# Mutating a minibinder against biotin carboxyl carrier protein

The target is the biotin carboxyl carrier protein of acetyl-CoA carboxylase from Rhodobacterales.

Target sequence: MAAPAPAAGSATEDPASHPGAVTSPMVGTVYMQAEPGAPAFVSVGTQVSEGDTLLIIEAMKTMNHIPAPRGGTVKRILIEDGAAVEYGAPLMIIE

Starting binder sequence: GIPPDYDAMTIEEFEAQYQLNQKPIQEELAKLRKRGPKGARLVRLYERFAKAHEKAFEEFLAERQ

Structure prediction before any mutation:
């Protein structure tokens, strides 16, 4: 398999496979903020600790606050507010 | 994306959503529990997901007796 890597020629790059990837633990709808008009929980450059809320996924009539699985800095945000996600969908990179 | 119209769902459809989401939550809980005390905070958060979804399913059923 030959994929482009950020610096070299890997054949394919899959963000969900990135070591810092945070993937969706459930099927639902993403909200990047606590309520309409509020600032997003995180943006690129935000420093988080394990357990901090990154975003909300609405599933089962429930607003589920998705916790950071590790501490680090948000390097990339891979979804938009309001996106529908499946289990395993890449949400962001934290390193 | 637009959230589903939960009032229009059948019991079978809502149960399918429940099972679809419980399985990955339980799989993640299993991984987190293997971390021992280092995983305890995340275990509690994921247990809240599982419990909240179970309560939502029970309430959905009760509304449709």
């Amino acid at each position: 398999m030959a994929a482009p890597a950020p610096a070299a020629g890997s054949a394919t790059e899959d963000p969900a496979s990135h070591p810092g990837a945070v993937t969706s633990p459930m099927v639902g709808t993403v909200y990047m903020q606590a309520e309409p008009g509020a600032p997003a929980f995180v943006s690129v450059g935000t420093q988080v600790s394990e357990g901090d809320t990154l975003l909300i996924i609405e599933a089962m009539k429930t607003m589920n606050h998705i916790p950071a699985p590790r501490g680090g800095t948000v390097k990339r945000i891979l979804i938009e507010d309001g996106a529908a996600v499946e289990y395993g969908a890449p949400l962001m990179i934290i390193e | 994306g637009i959230p589903p119209d939960y009032d229009a769902m059948t019991i079978e459809e809502f149960e399918a959503q429940y099972q679809l989401n419980q399985k990955p939550i339980q799989e993640e809980l299993a991984k987190l529990r293997k971390r021992g005390p280092k995983g305890a905070r995340l275990v509690r958060l994921y247990e809240r997901f599982a419990k909240a979804h179970e309560k939502a399913f029970e309430e959905f059923l009760a509304e449709r007796q």

All structures and binding effects here are computed, and none has been tested in the laboratory.

## 1. Pro24Asn

If Pro24Asn is made in the binder, does binding suffer? No, it is predicted to improve, and this mutant becomes the running best.

Position 24, in the first helix, rests against target Tyr87 as either residue. Elsewhere, binder Glu28 gains a hydrogen bond to Tyr87, Ala56 meets target Met60 and Glu63 forms a salt bridge with target Lys61, while Pro3 leaves target Glu58. Removing a helical proline may let the binder settle more comfortably.

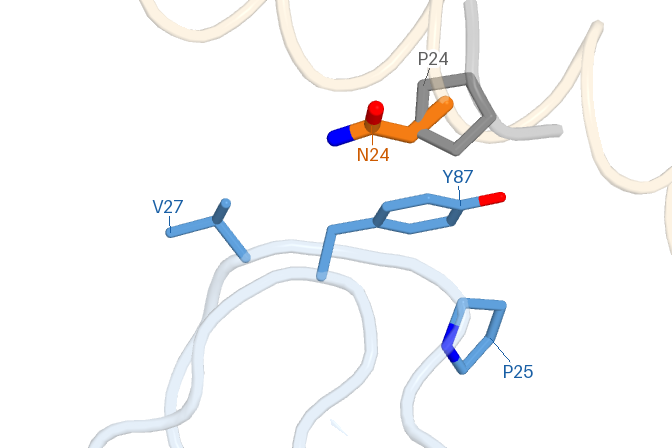
Pro24Asn, with the old side chain gray, the new one orange, and target Pro25, Val27 and Tyr87 blue. The close-ups each come from a single predicted structure, whose polar contacts are dashed; the text follows the consensus of the predictions, so the two can differ.

## 2. Phe14Arg and Leu45Met

Is a mutant with Phe14Arg and Leu45Met worth synthesizing for tighter binding? No, it is predicted to bind far worse.

In the running best, Phe14 lies against target Met60 and Lys61, and Leu45, in the second helix, against target Pro67. The mutant cannot be placed reliably. Arginine's positive charge near Lys61 is a plausible problem, though neither mutation is tested alone.

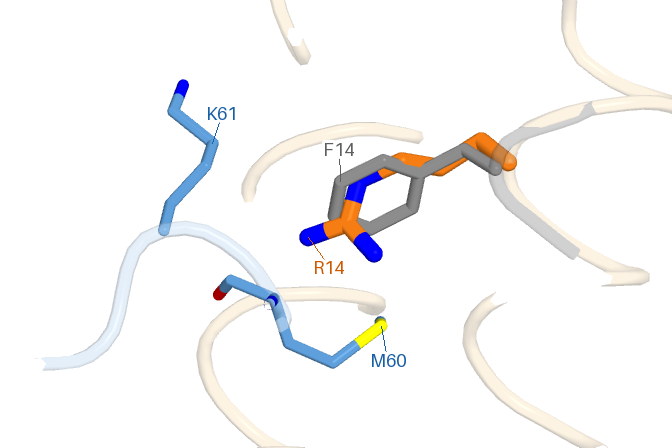
Phe14Arg laid onto the earlier pose, beside target Met60 and Lys61.

## 3. Glu28Ile, Leu45Ile and Phe49His

Do Glu28Ile, Leu45Ile and Phe49His weaken or strengthen the association? They are predicted to do neither, so the running best stands.

Ile28 keeps target Pro25 but loses Tyr87, and Ile45 still meets target Pro67. In the second helix, His49 gives up phenylalanine's contacts with target Met26, Ile66 and Pro67, but hydrogen bonds to Asn64 and the His65 backbone. These polar bonds may offset the lost packing.

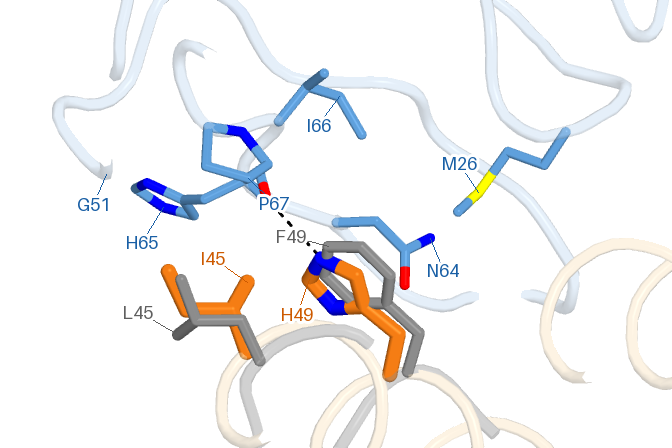
Phe49His and Leu45Ile, with target Met26, Gly51 and Asn64 through Pro67.

## 4. Tyr6His, Tyr18Ala and Glu28Leu

Is binding gained or reduced with Tyr6His, Tyr18Ala and Glu28Leu? Predicted binding is greatly reduced, and the mutations are dropped.

Tyr6, in the binder's opening loop, hydrogen bonds to target Glu58 and the Lys61 backbone. Tyr18 covers target Met60, and Glu28 bonds to target Tyr87. The replacements could disrupt all of these, but without a dependable model of the complex, the cause stays uncertain.

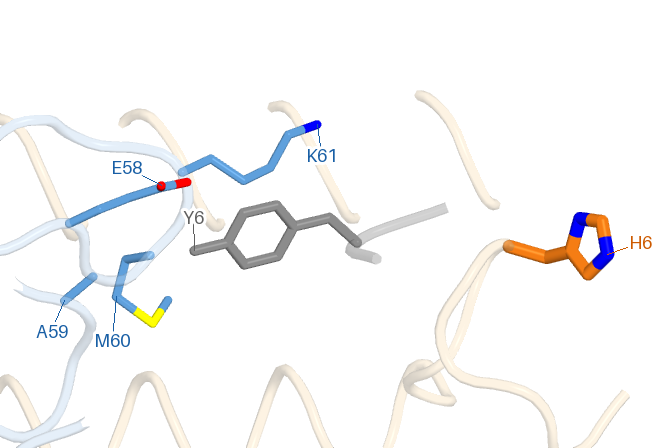
Tyr6His superimposed on the earlier pose, with target Glu58 through Lys61.

## 5. His53Ile

Does His53Ile make the association less stable? Yes, it is predicted to, so histidine stays.

From the second helix, His53 touches target Met26, Met60 and Thr62 and hydrogen bonds to Asn64. Isoleucine retains only Met60, suggesting that this partly polar site suits a ring that can hydrogen bond. Binder Tyr6 also trades its bonds to target Glu58 and Lys61 for one to the Met60 backbone.

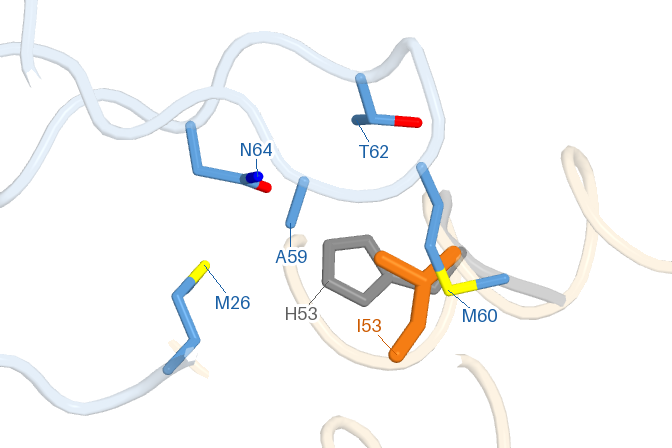
His53Ile, with target Met26, Met60, Thr62 and Asn64.

## 6. Glu12Pro, Phe14Tyr and His53Leu

How does binding shift, if at all, with Glu12Pro, Phe14Tyr and His53Leu? The prediction shifts sharply downward, and none is kept.

Leu53 meets target Ala59 and Met60 but lacks histidine's bond to Asn64. Tyr14 bonds to the target's Met60 backbone while losing Lys61. Position 12 has no lasting target contact either way, although proline could strain the first helix. Any of these may contribute.

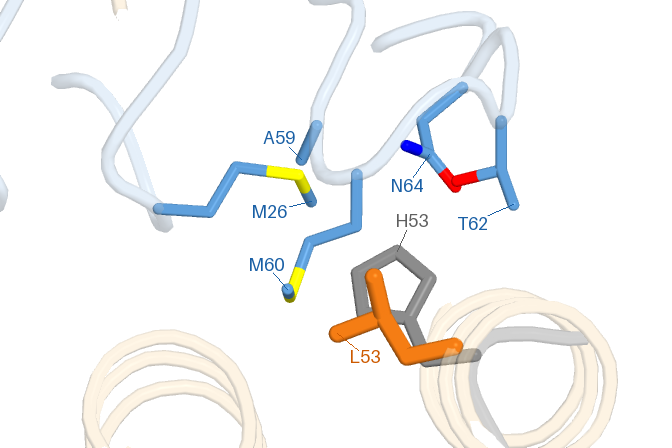
His53Leu, with target Met26, Ala59, Met60, Thr62 and Asn64.

## 7. Lys38Ser and Leu42Lys

Would binding suffer with Lys38Ser and Leu42Lys? Yes, a large loss is predicted, and the running best is unchanged.

Both sit in the second helix, where Lys38 only grazes target Glu50 but Leu42 nestles against Glu50, Pro67 and Pro69. No trustworthy arrangement emerges for the mutant. A charged lysine may suit those nonpolar proline rings poorly, though Ser38 could also matter.

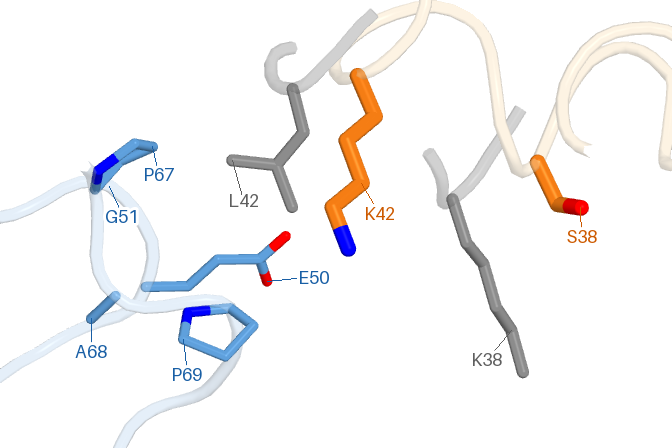
Leu42Lys and Lys38Ser, with target Glu50, Pro67 and Pro69.

## 8. Phe14Tyr

Is Phe14Tyr alone worth making for tighter binding? No, it is expected to bind far worse, so phenylalanine stays.

The ring still meets target Met60 but loses Lys61. That lysine also loses its salt bridge with binder Glu63 and its backbone bond with Tyr6, and pairs with binder Asp7 instead. The added hydroxyl may be hard to accommodate in these surroundings, where it finds no hydrogen bond to the target.

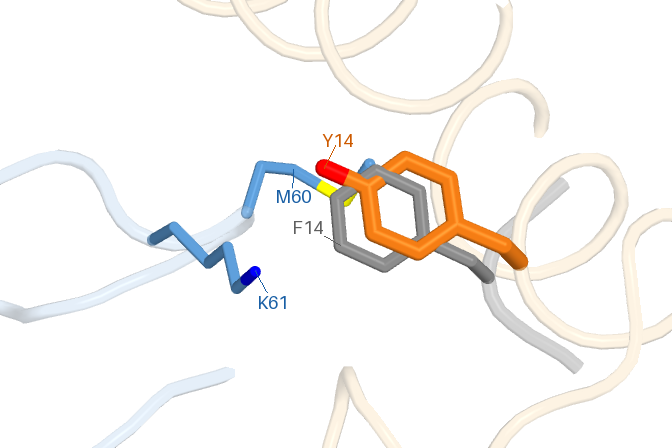
Phe14Tyr beside target Met60 and Lys61.

## 9. Glu28Met, His53Gln and Ala56Asn

Do Glu28Met, His53Gln and Ala56Asn weaken or strengthen the association? They are predicted to weaken it greatly and are set aside.

The mutations replace the hydrogen-bonding partners of target Tyr87 and Asn64, along with the small alanine against target Met60. Lost bonds or crowding could be responsible, but the modelled complex is too uncertain to tell.

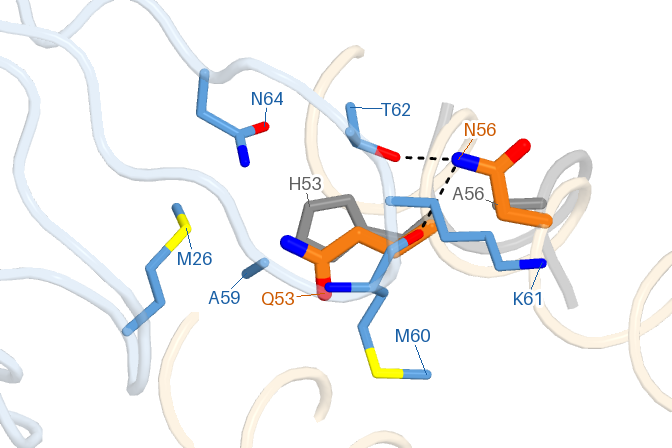
His53Gln and Ala56Asn, with target Met26, Met60, Thr62 and Asn64.

## 10. Glu27Ile and Phe57Leu

Is binding gained or reduced with Glu27Ile and Phe57Leu? A gain is predicted, and both enter the running best.

In the first helix, Glu27 hydrogen bonds to target Tyr87, which Ile27 merely brushes. In the second, Phe57 skims target Met60, while Leu57 makes no persistent contact. These diminished contacts do not explain the improvement.

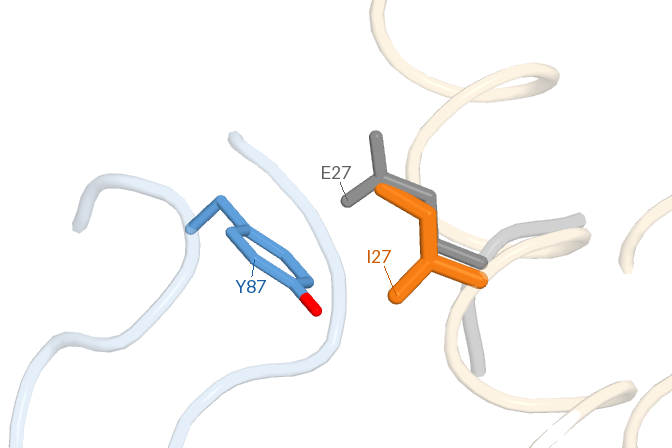
Glu27Ile beside target Tyr87.

## 11. Gln17Leu

Does Gln17Leu make the association less stable? No, computed stability is about the same, and the mutation is not adopted here.

Gln17, in the first helix, scarcely reaches target Met60, whereas leucine sits against both Val27 and Met60. This hydrophobic match may be offset by changes elsewhere, including looser packing of binder His53 against target Asn64.

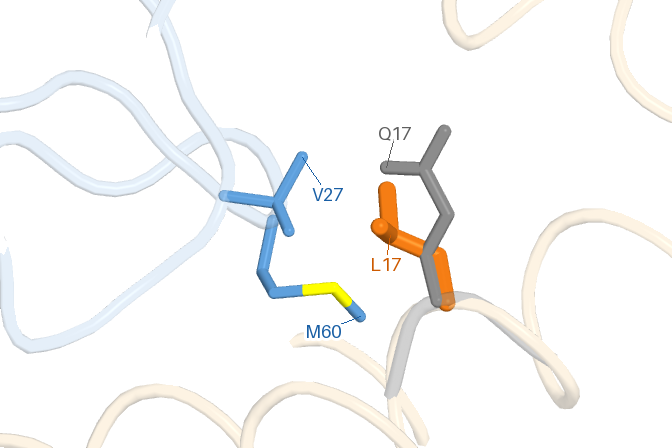
Gln17Leu with target Val27 and Met60.

## 12. Phe14Tyr and Ala56Ser

How does binding shift, if at all, with Phe14Tyr and Ala56Ser? It shows no clear predicted shift, so the running best stands.

Both new side chains keep contact with target Met60 and add hydrogen bonds to its backbone, although position 14 loses target Lys61. Tyrosine's cost therefore appears to depend on context. Ser56 may compensate, but the binder has also acquired Ile27 and Leu57 since Phe14Tyr was tried alone.

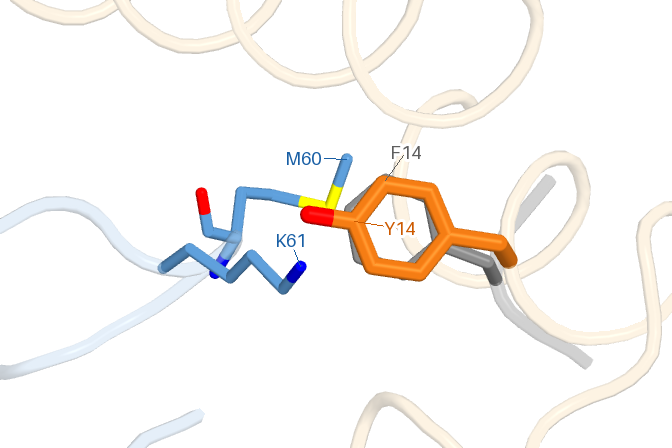
Phe14Tyr with target Met60 and Lys61.

## 13. Lys38Arg

If Lys38Arg is made, does binding suffer? No, it is predicted to hold steady, and lysine is retained.

Either side chain makes only glancing contact with target Glu50. Exchanging positive residues at the interface's edge seems to matter little.

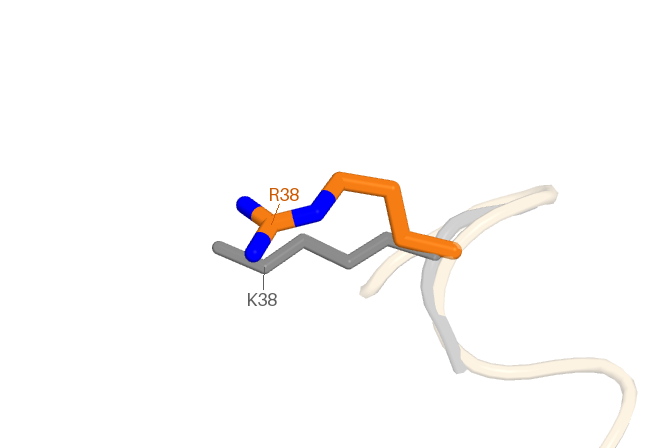
Lys38Arg, with no target residue near enough to be drawn.

## 14. Pro4Phe, Gln17Leu and Leu45Ile

Is a mutant with Pro4Phe, Gln17Leu and Leu45Ile worth synthesizing for tighter binding? Likely yes: predicted binding improves, and it becomes the running best.

In the opening loop, Pro4 hardly reaches target Thr29, whereas Phe4 lies over Val27 and Gly28. Leu17 adds packing against target Val27 and Met60, and Ile45 keeps target Pro67. Phe4 and Leu17 may form a hydrophobic cover around Val27. Gln17Leu alone changes little, and no single mutation can be credited.

Binder Tyr6 also switches its hydrogen bonding to the target's Met60 backbone, but it does so in poorer mutants too.

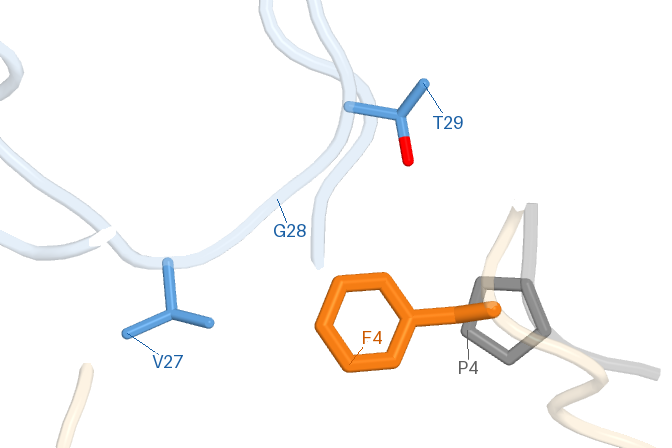
Pro4Phe with target Val27, Gly28 and Thr29.

## 15. Gly1Asn

Does Gly1Asn weaken or strengthen the association? Neither, by prediction, and glycine stays.

The binder's first residue brushes target Gly82 and Ala84. Asparagine extends this faint contact to Ala83 but forms no firm interaction, probably because the chain end is only loosely held.

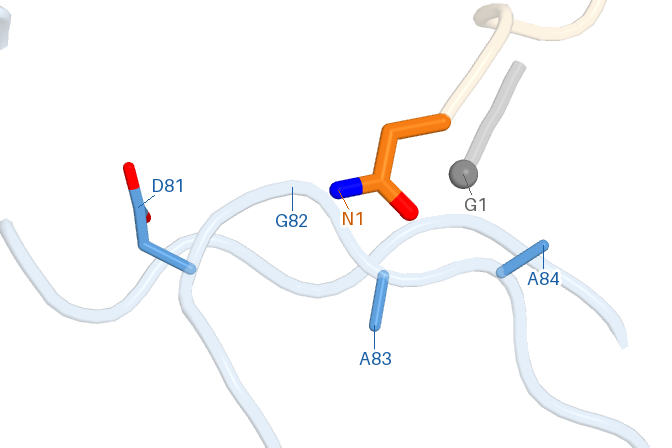
Gly1Asn with target Asp81 through Ala84.

## 16. Tyr6Asp, Leu17Tyr and Phe49Pro

Is binding gained or reduced with Tyr6Asp, Leu17Tyr and Phe49Pro? Modelled binding falls steeply, and none is carried forward.

Asp6 keeps target Lys61 but loses Ala59 and Met60. Pro49 loses target His65, Ile66 and Pro67 and may distort the second helix. Tyr17 adds contact with target Ala59 and a bond to the Val27 backbone, apparently too little to make up for the aromatic rings removed elsewhere.

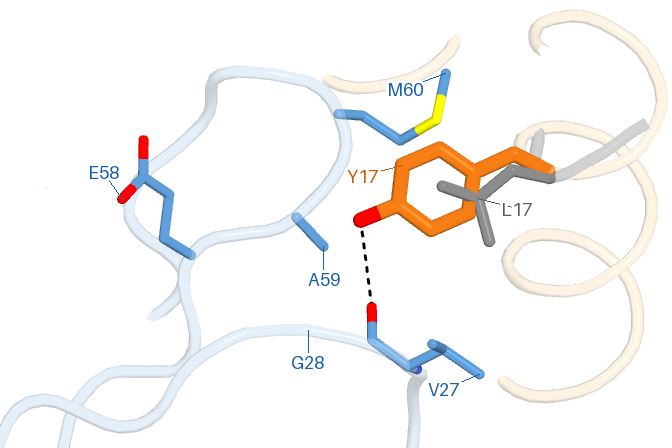
Leu17Tyr with target Val27, Ala59 and Met60.

## 17. Phe49Leu

Does Phe49Leu make the association less stable? Yes, computed stability drops, so phenylalanine remains.

Phe49 spans target Met26 and the strand from Asn64 to Pro67, while leucine reaches only Asn64. Hydrophobicity alone seems insufficient: leucine offers neither the broad ring nor the hydrogen bonds that may compensate with histidine.

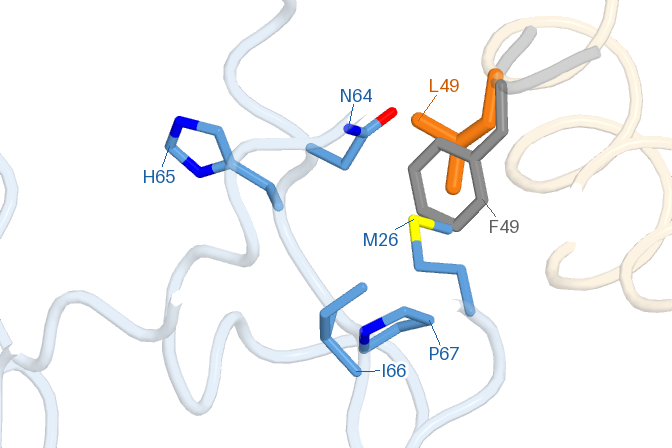
Phe49Leu with target Met26 and Asn64 through Pro67.

## 18. Arg35Asn and Ala56Leu

How does binding shift, if at all, with Arg35Asn and Ala56Leu? It is predicted to shift downward, and neither is kept.

In the first helix, Asn35 loses arginine's salt bridge with target Glu50. Leu56 meets target Lys61 and Thr62 instead of Met60, and binder His53 loses Thr62. Both the missing charge pair and the added bulk may contribute.

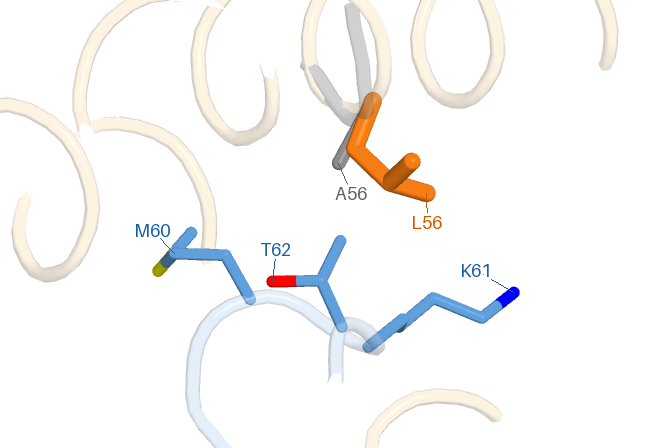
Ala56Leu with target Met60, Lys61 and Thr62.

## What does this target want from a binder?

The overall best is mutant 14, carrying Pro4Phe, Gln17Leu, Pro24Asn, Glu27Ile, Leu45Ile and Phe57Leu. Its interface is modelled with confidence, and it is predicted to bind far better than the starting design.

Final binder sequence: GIPFDYDAMTIEEFEALYQLNQKNIQIELAKLRKRGPKGARLVRIYERFAKAHEKALEEFLAERQ

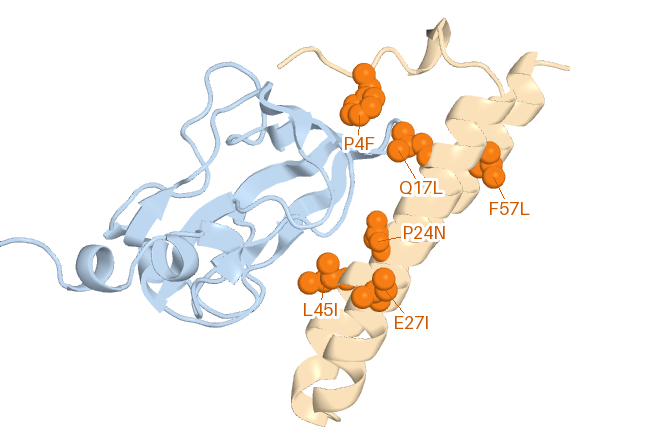
The final complex, with the target pale blue, the binder pale orange and side chains that differ from the start as orange spheres.

The predictions favor hydrophobic cover around target Val27 and Met60, supplied by binder Phe4, Tyr6, Phe14 and Leu17, with a small residue at 56. Along the target's Asn64 to Pro67 strand, they favor a ring at binder position 49 and a hydrogen-bonding histidine at 53. Single mutations support the choices at 14, 49 and 53 most directly.

With less certainty, they favor aliphatic side chains at binder positions 42 and 45 against target Pro67. The best design also keeps polar links, from binder Asn21 to the target's Val27 backbone, Glu28 to target Tyr87, Arg35 to target Glu50, and Asp7 and Glu63 to target Lys61.

In the binder, the predictions argue against proline at helical position 24, leucine at 49, aliphatic residues at 53 and, in most settings tried, tyrosine at 14. Positive charge at 14 or 42 and bulk at 56 also look unfavorable, though these appear only alongside other mutations.